The target is a PaaI family thioesterase from Nevskiaceae.

Target sequence: MSLTAAADLFVHPGLIQTLGIVPVDLAPGRAEARFAVQAGHGQHHGFVHAGAAATLADHTAGAASTSLLQPGQAVLTVEFKINLLKPLVGRELTAKAEVVRAGRQIHVVEVRLYVTDPAATEPVAIALVTLCVVQDPGTSA

Starting binder sequence: SNEDLTPLFKAVIGLQMALEKEGKLSEKYIRIIREGTKDVPAQLGEIVRFLLRMAQKSNDVQEQLEFIKAQAKAIRIKGAQNGLTLREEDYRN

In silico complex, binder last:
Amino acid sequence: MSLTAAADLFVHPGLIQTLGIVPVDLAPGRAEARFAVQAGHGQHHGFVHAGAAATLADHTAGAASTSLLQPGQAVLTVEFKINLLKPLVGRELTAKAEVVRAGRQIHVVEVRLYVTDPAATEPVAIALVTLCVVQDPGTSA
Amino acid sequence: SNEDLTPLFKAVIGLQMALEKEGKLSEKYIRIIREGTKDVPAQLGEIVRFLLRMAQKSNDVQEQLEFIKAQAKAIRIKGAQNGLTLREEDYRN
Repeated sequence: MSLTAAADLFVHPGLIQTLGIVPVDLAPGRAEARFAVQAGHGQHHGFVHAGAAATLADHTAGAASTSLLQPGQAVLTVEFKINLLKPLVGRELTAKAEVVRAGRQIHVVEVRLYVTDPAATEPVAIALVTLCVVQDPGTSA
Repeated sequence: SNEDLTPLFKAVIGLQMALEKEGKLSEKYIRIIREGTKDVPAQLGEIVRFLLRMAQKSNDVQEQLEFIKAQAKAIRIKGAQNGLTLREEDYRN
């Protein structure tokens, strides 16, 4: 049930589609998503723009958080911090999100970003995302 | 534009029909879905394959069908919100 709502977050026209973000896996309290590095990600001389990385992290955190919600609930990001630990260089960027605290009104999600490289074992960025649980206003006809 | 959802909707309806007709996601229908997404933008093909993987996490056909139906409904609603009318009957055979 909650995984259905989280999966739906990746079927989204607009910014998520423009950045090429695709889901890799979802589980209760966890999400993995990635994109292939493209020119539209602001790549100059092999660098991914920090904003594209931040969008991937925030969206993946939202999916992980949404997977724990009850029907009729949604989350909104309240606070977001990302630390860029290494240059964002590579063919593909992957975000792995884990809910580390799921309170009644507040979820805290840790996100680790990796460049897809067989030799890479350390994240290139780490984010903490705080989301608040709200009642989904839904879409009424 | 909103045309980007049409191939996804068609593929998801295909998965739904396979479950309804055969009571399982057979290798034949999985192959048909993969062939039907070869000509779509790569991102949409990845989403279809992801939805297939998520459905297959359950061994219960009813749970698989409920998941797939929910995705088809969500896609139809998102299409309508963006001016695209997606009708299930247009893609059933």

All the structures and binding effects that follow are computed predictions, not measurements.

## Variant 1: positions 4, 50 and 67

We begin with D4→S, F50→I and F67→Y in the binder. D4, in a loop, grazes target Q17. F50, on helix 3, lies against target A7 and the strand from P23 to L26, while F67, on helix 4, contacts target T4 and A7.

The combination is predicted to be deleterious, so the start remains our working design. The binder shifts: I50 reaches only target P23 and V24, Y67 moves to L3, and S4 has no lasting contact. Isoleucine may be too small to cover the strand.

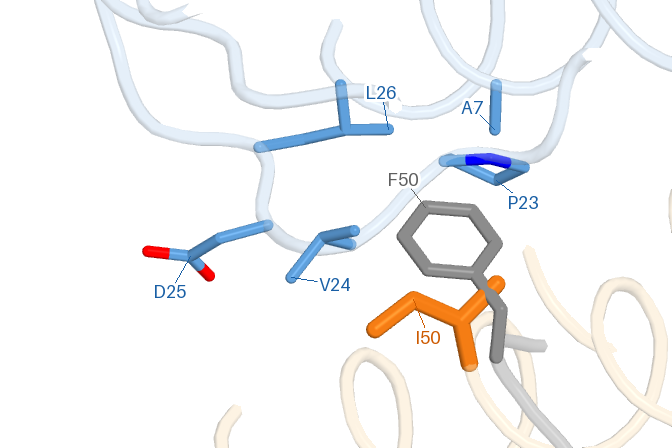
F50→I beside target A7 and P23 to L26, with the old side chain gray, the new one orange and target residues blue. In every panel, a dashed line is a polar contact in that particular model; only those that persist from model to model count as bonds in the text.

## Variant 2: positions 5 and 50

Next come L5→R and F50→M. Binder L5, on helix 1, only brushes target V11, whereas F50 spans the target strand.

The calculation strongly disfavors the pair, and we drop it. With no reliable placement of the binder, we have no new contacts to read. Flexible methionine may be a poor replacement for a flat ring, but the arginine could also be responsible.

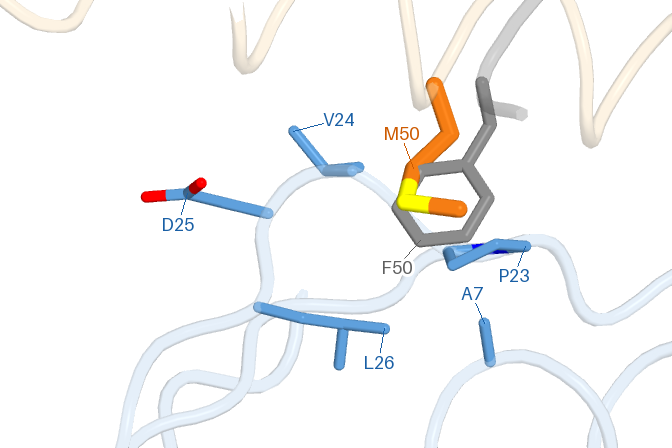
F50→M beside target A7 and P23 to L26.

## Variant 3: positions 43 and 75

Now consider Q43→V and I75→R. Binder Q43, on helix 3, hydrogen-bonds to the backbone of target I16 and I21 and rests against Q17, G20 and V22. I75, on helix 4, just reaches target V11.

These substitutions are expected to hurt badly and are discarded. The complex cannot be modelled with confidence. Valine's side chain cannot make glutamine's hydrogen bonds, which is one plausible cause.

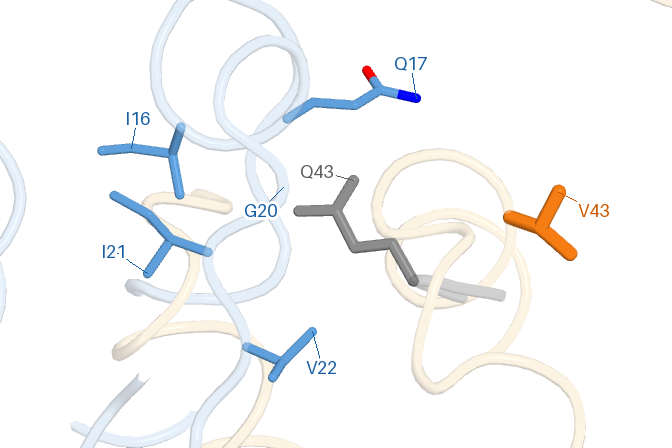
Q43→V, laid onto the earlier design's pose, with target I16, Q17, G20, I21 and V22.

## Variant 4: positions 32, 78 and 79

Here we have I32→M in helix 2, with K78→Q and G79→A in helix 4. Binder K78 forms a salt bridge with target D8 and contacts V11, including a hydrogen bond to its backbone. The other two have no stable target contact.

The set is predicted to be highly beneficial, and it becomes the working design. Q78 only skims target Q17, while M32 and A79 stay off the interface. The binder settles differently: its Q62 and E66 meet target M1, and E66 hydrogen-bonds to T4. Some contacts go, including that of binder F50 with target A7. Alanine may steady the helix better than glycine, and the new seating may fit better, but we cannot divide the credit.

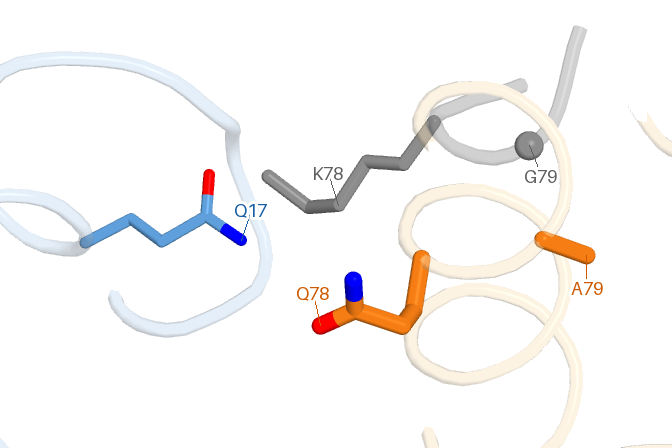
K78→Q and G79→A near target Q17, with the old binder laid onto the new pose.

## Variant 5: positions 46, 70 and 73

This variant brings E46→Q, A70→N and K73→A. On helix 3, binder E46 touches target V22 and pairs with R34. On helix 4, A70 grazes target V11, while K73 lies against V11 and forms a salt bridge with D8.

The predicted effect is neutral, so the working design stands. Both salt bridges disappear, but N70 hydrogen-bonds to the backbone of target T4 and contacts D8, and binder I77 reaches target H12. Either those bridges matter little or the gains offset them.

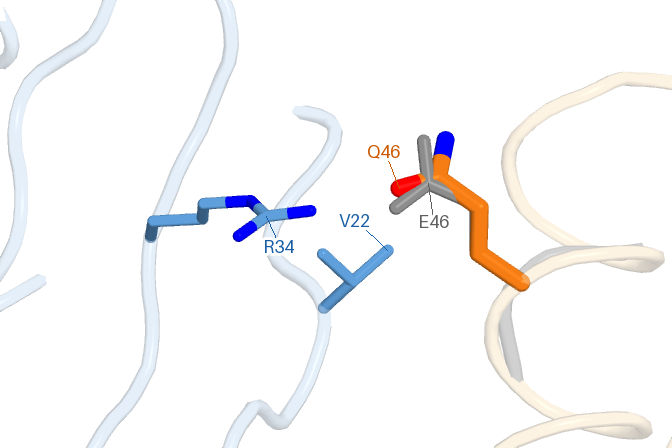
E46→Q with target V22 and R34.

## Variant 6: positions 53 and 77

Take R53→Q and I77→F. Binder R53, on helix 3, hydrogen-bonds to the backbone of target V24. I77, on helix 4, sits against target V11 and P13.

The calculation shows essentially no preference, and neither is kept. Q53 lets go of the target, while F77 adds target H12 to its contacts. That loop seems to have room for a ring, and the arginine's hydrogen bond may be dispensable.

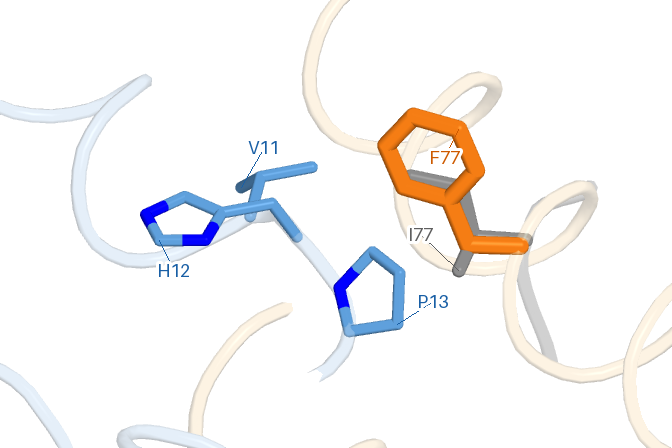
I77→F with target V11, H12 and P13.

## Variant 7: positions 66 and 77

We turn to E66→T and I77→R. Binder E66 contacts target M1 and T4, hydrogen-bonding to the latter, and I77 covers target V11 and P13.

The pair is expected to hurt, so we set it aside. T66 touches only target T4, without the hydrogen bond, and binder Q62 loses M1. R77 keeps target P13 but trades packing on V11 for a backbone hydrogen bond. A looser hold on the target's N-terminus, or a charge on a nonpolar patch, could explain the cost.

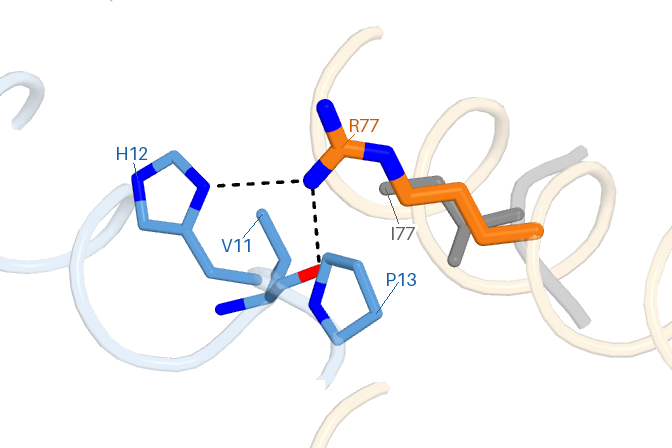
I77→R with target V11, H12 and P13.

## Variant 8: positions 47, 50 and 67

The substitutions here are I47→V, F50→P and F67→M. Binder I47, on helix 3, lightly touches target F10, V11, V22 and P23. F50 covers target P23 to L26, and F67 now meets L3, T4 and A7.

The prediction is severely deleterious, and we keep none of them. No dependable binding arrangement emerges. Proline is a natural suspect, since it removes the ring and tends to disrupt a helix.

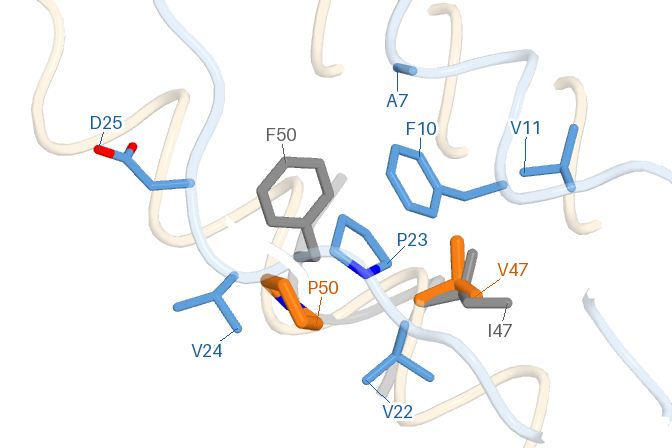
F50→P and I47→V with target A7, F10, V11 and V22 to D25.

## Variant 9: positions 9 and 70

Now look at F9→Y and A70→L. Binder F9, on helix 1, has no persistent target contact, and A70 merely brushes target V11.

The calculation favors this pair, and both join the working design. L70 nestles against target T4, A7 and D8, although binder Q62 loses target M1. Y9 stays off the interface. Leucine probably fills space along the target helix that alanine leaves open, though an indirect contribution from tyrosine remains possible.

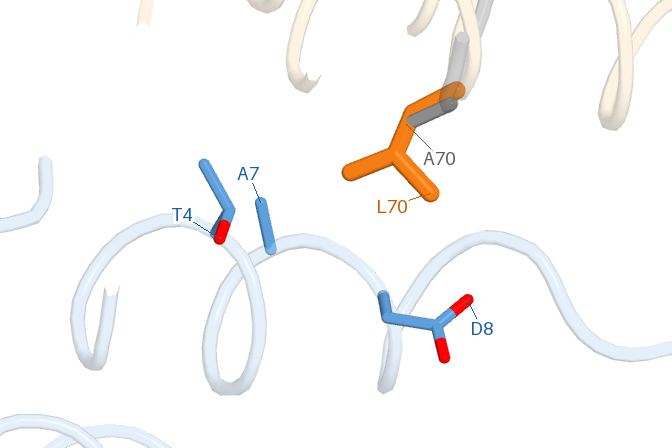
A70→L with target T4, A7 and D8.

## Variant 10: positions 43, 54 and 67

We follow with Q43→F, M54→Q and F67→M. Binder Q43 bonds to the backbone of target I16 and I21, M54 on helix 3 leans on target L26, and F67 contacts L3, T4 and A7.

Together they are predicted to be deleterious and are not retained. F43 still touches target Q17, G20 and V22 but makes no hydrogen bonds. Q54 only grazes target D25 and L26, while M67 keeps its predecessor's partners. As with valine, packing alone may not suffice at position 43, though the loosened contact at 54 could matter too.

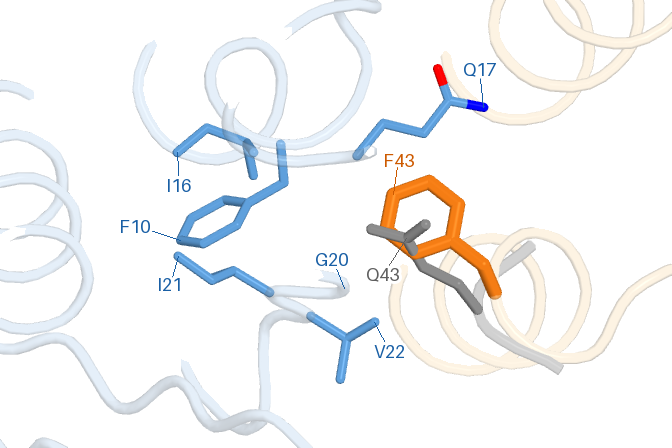
Q43→F with target F10, I16, Q17, G20, I21 and V22.

## Variant 11: positions 47 and 73

What about I47→H and K73→E? Binder I47 is in light contact with target F10, V11, V22 and P23, while K73 touches V11 and pairs with D8.

This variant is disfavored by the calculation, so we leave it. H47 presses against target F10, V11 and P23, but binder Q43 loses its backbone hydrogen bonds. E73 keeps target V11 and gives up the salt bridge. Histidine may displace Q43, and glutamate may be repelled by target D8.

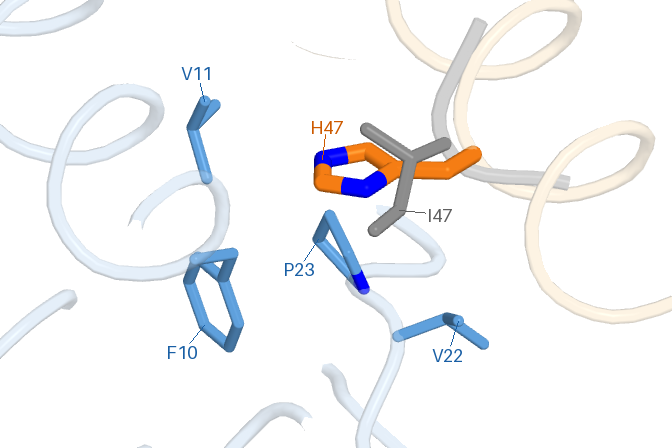
I47→H with target F10, V11, V22 and P23.

## Variant 12: positions 63, 67 and 77

E63→L, F67→A and I77→L all fall on binder helix 4. E63 skims target M1, L3 and T4, F67 lies on L3, T4 and A7, and I77 meets V11 and P13.

We expect these to hurt greatly, and the working design is unchanged. The binder finds no convincing position on the target. Shrinking F67 to alanine plausibly leaves a gap against the target helix, but that substitution is not isolated.

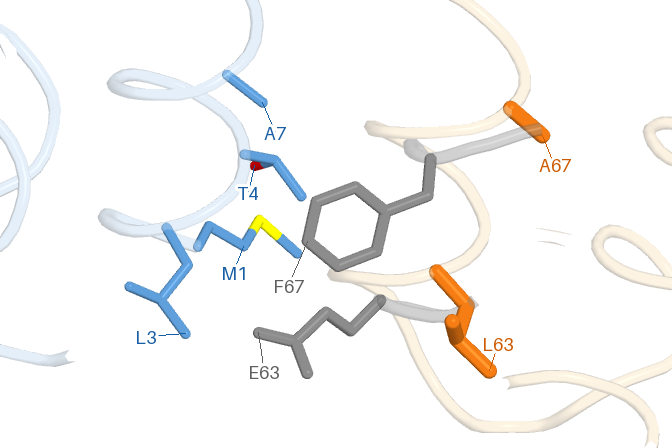
F67→A and E63→L, laid onto the earlier design's pose, with target M1, L3, T4 and A7.

## Variant 13: positions 50, 51 and 66

Next are F50→L, L51→V and E66→R. Binder F50 spans target P23 to L26, its neighbor L51 brushes target A7 and V11, and E66 hydrogen-bonds to T4.

A deleterious effect is predicted, and we pass on all three. L50 misses target D25, V51 only grazes A7, and R66 leaves T4 for M1. Binder K57 also loses its salt bridge with target D25, while F67 and L70 each shed a contact. Both interface helices appear less well seated.

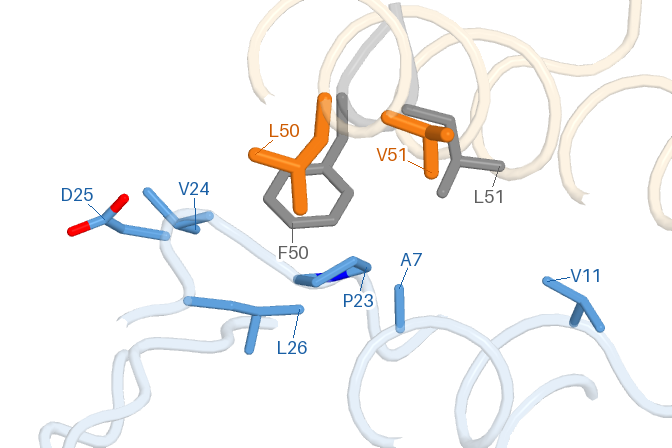
F50→L and L51→V with target A7, V11 and P23 to L26.

## Variant 14: positions 50, 63 and 70

Here we combine F50→Q, E63→D and L70→A. Binder F50 covers the target strand, E63 sits at the fringe by target M1, L3 and T4, and L70 contacts T4, A7 and D8.

The calculation weighs heavily against this set, and it is dropped. Q50 retains only target P23, A70 hardly reaches T4 and A7, and D63 meets L3. Binder I47 and M54 pick up strand contacts, but Q43 loses its bond to target I16. Removing two large nonpolar side chains probably costs more than the rearrangement recovers.

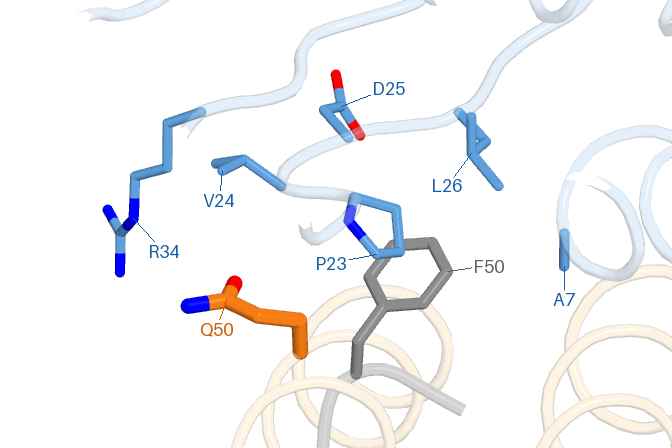
F50→Q with target A7, P23 to L26 and R34.

## Variant 15: positions 46 and 53

Consider E46→R and R53→M. Binder E46 contacts target V22 and pairs with R34, while R53 bonds to the backbone of target V24.

The pair is predicted to be neutral, so we stay with the working design. R46 keeps target V22 without the salt bridge, and M53 only brushes V24. Together with variants 5 and 6, this suggests that neither polar interaction contributes much.

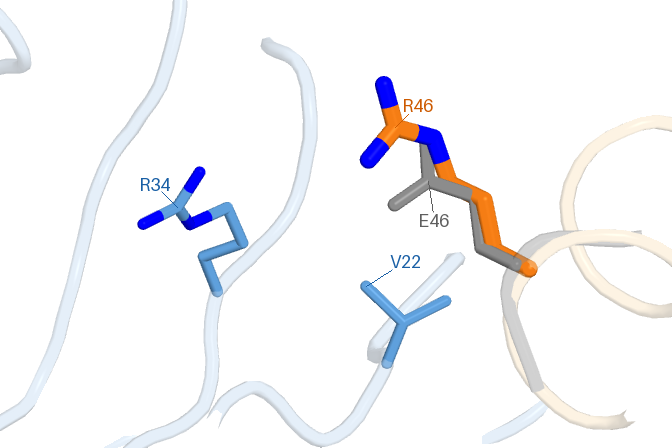
E46→R with target V22 and R34.

## Variant 16: positions 73, 74 and 77

Now we have K73→Y, A74→I and I77→F on binder helix 4. All three original residues touch target V11. K73 also pairs with target D8, and I77 reaches P13.

This trio is expected to hurt severely and is not adopted. No trustworthy complex results. Since F77 is tolerated in variant 6, suspicion falls on Y73, I74 or their combined bulk, which may crowd target V11.

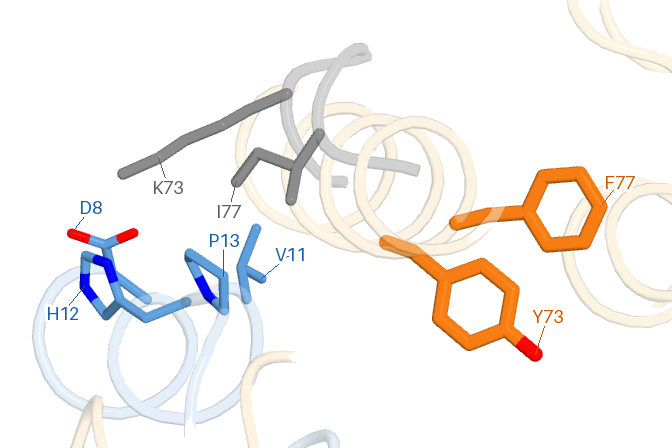
K73→Y and I77→F, laid onto the earlier design's pose, with target D8, V11, H12 and P13.

## What the target asks of a binder

The best design overall is variant 9, carrying F9→Y, I32→M, A70→L, K78→Q and G79→A. The calculation greatly favors it over the start and models its interface with confidence.

Final binder sequence: SNEDLTPLYKAVIGLQMALEKEGKLSEKYIRMIREGTKDVPAQLGEIVRFLLRMAQKSNDVQEQLEFIKLQAKAIRIQAAQNGLTLREEDYRN

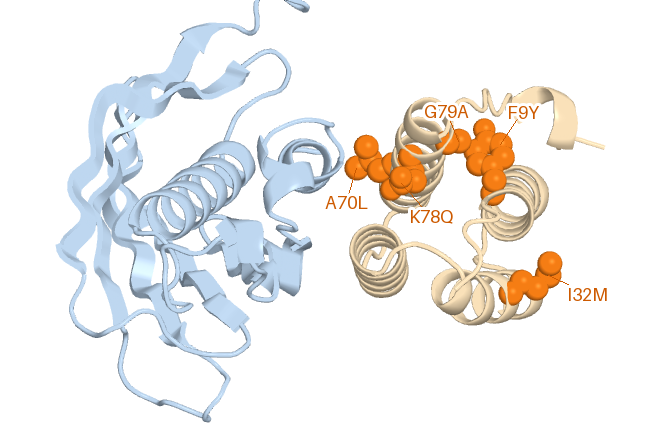
The whole final complex, with the target pale blue, the binder pale orange and side chains that differ from the start as orange spheres.

Substitutions always come in groups here, so our lessons about single positions are inferences. On binder helix 3, the predictions favor glutamine at 43, bonding to the backbone of target I16 and I21, and phenylalanine at 50, covering target P23 to L26. Every variant replacing either fares worse. M54 and K57 support them at target L26 and D25, while positions 46 and 53 look permissive.

On helix 4, the predictions favor large nonpolar side chains, F67 and L70, against the target helix around T4 and A7, with E66 hydrogen-bonding to T4. Around target V11, they favor a small residue at binder position 74 and a nonpolar one at 77. K73 complements target D8, although its salt bridge may not be essential, and Q81 hydrogen-bonds to target Q17. Q78, A79 and M32 are worth keeping as a group.

The predictions argue against shrinking the nonpolar anchors, putting proline in helix 3, facing target D8 with a negative charge, or piling bulk around target V11.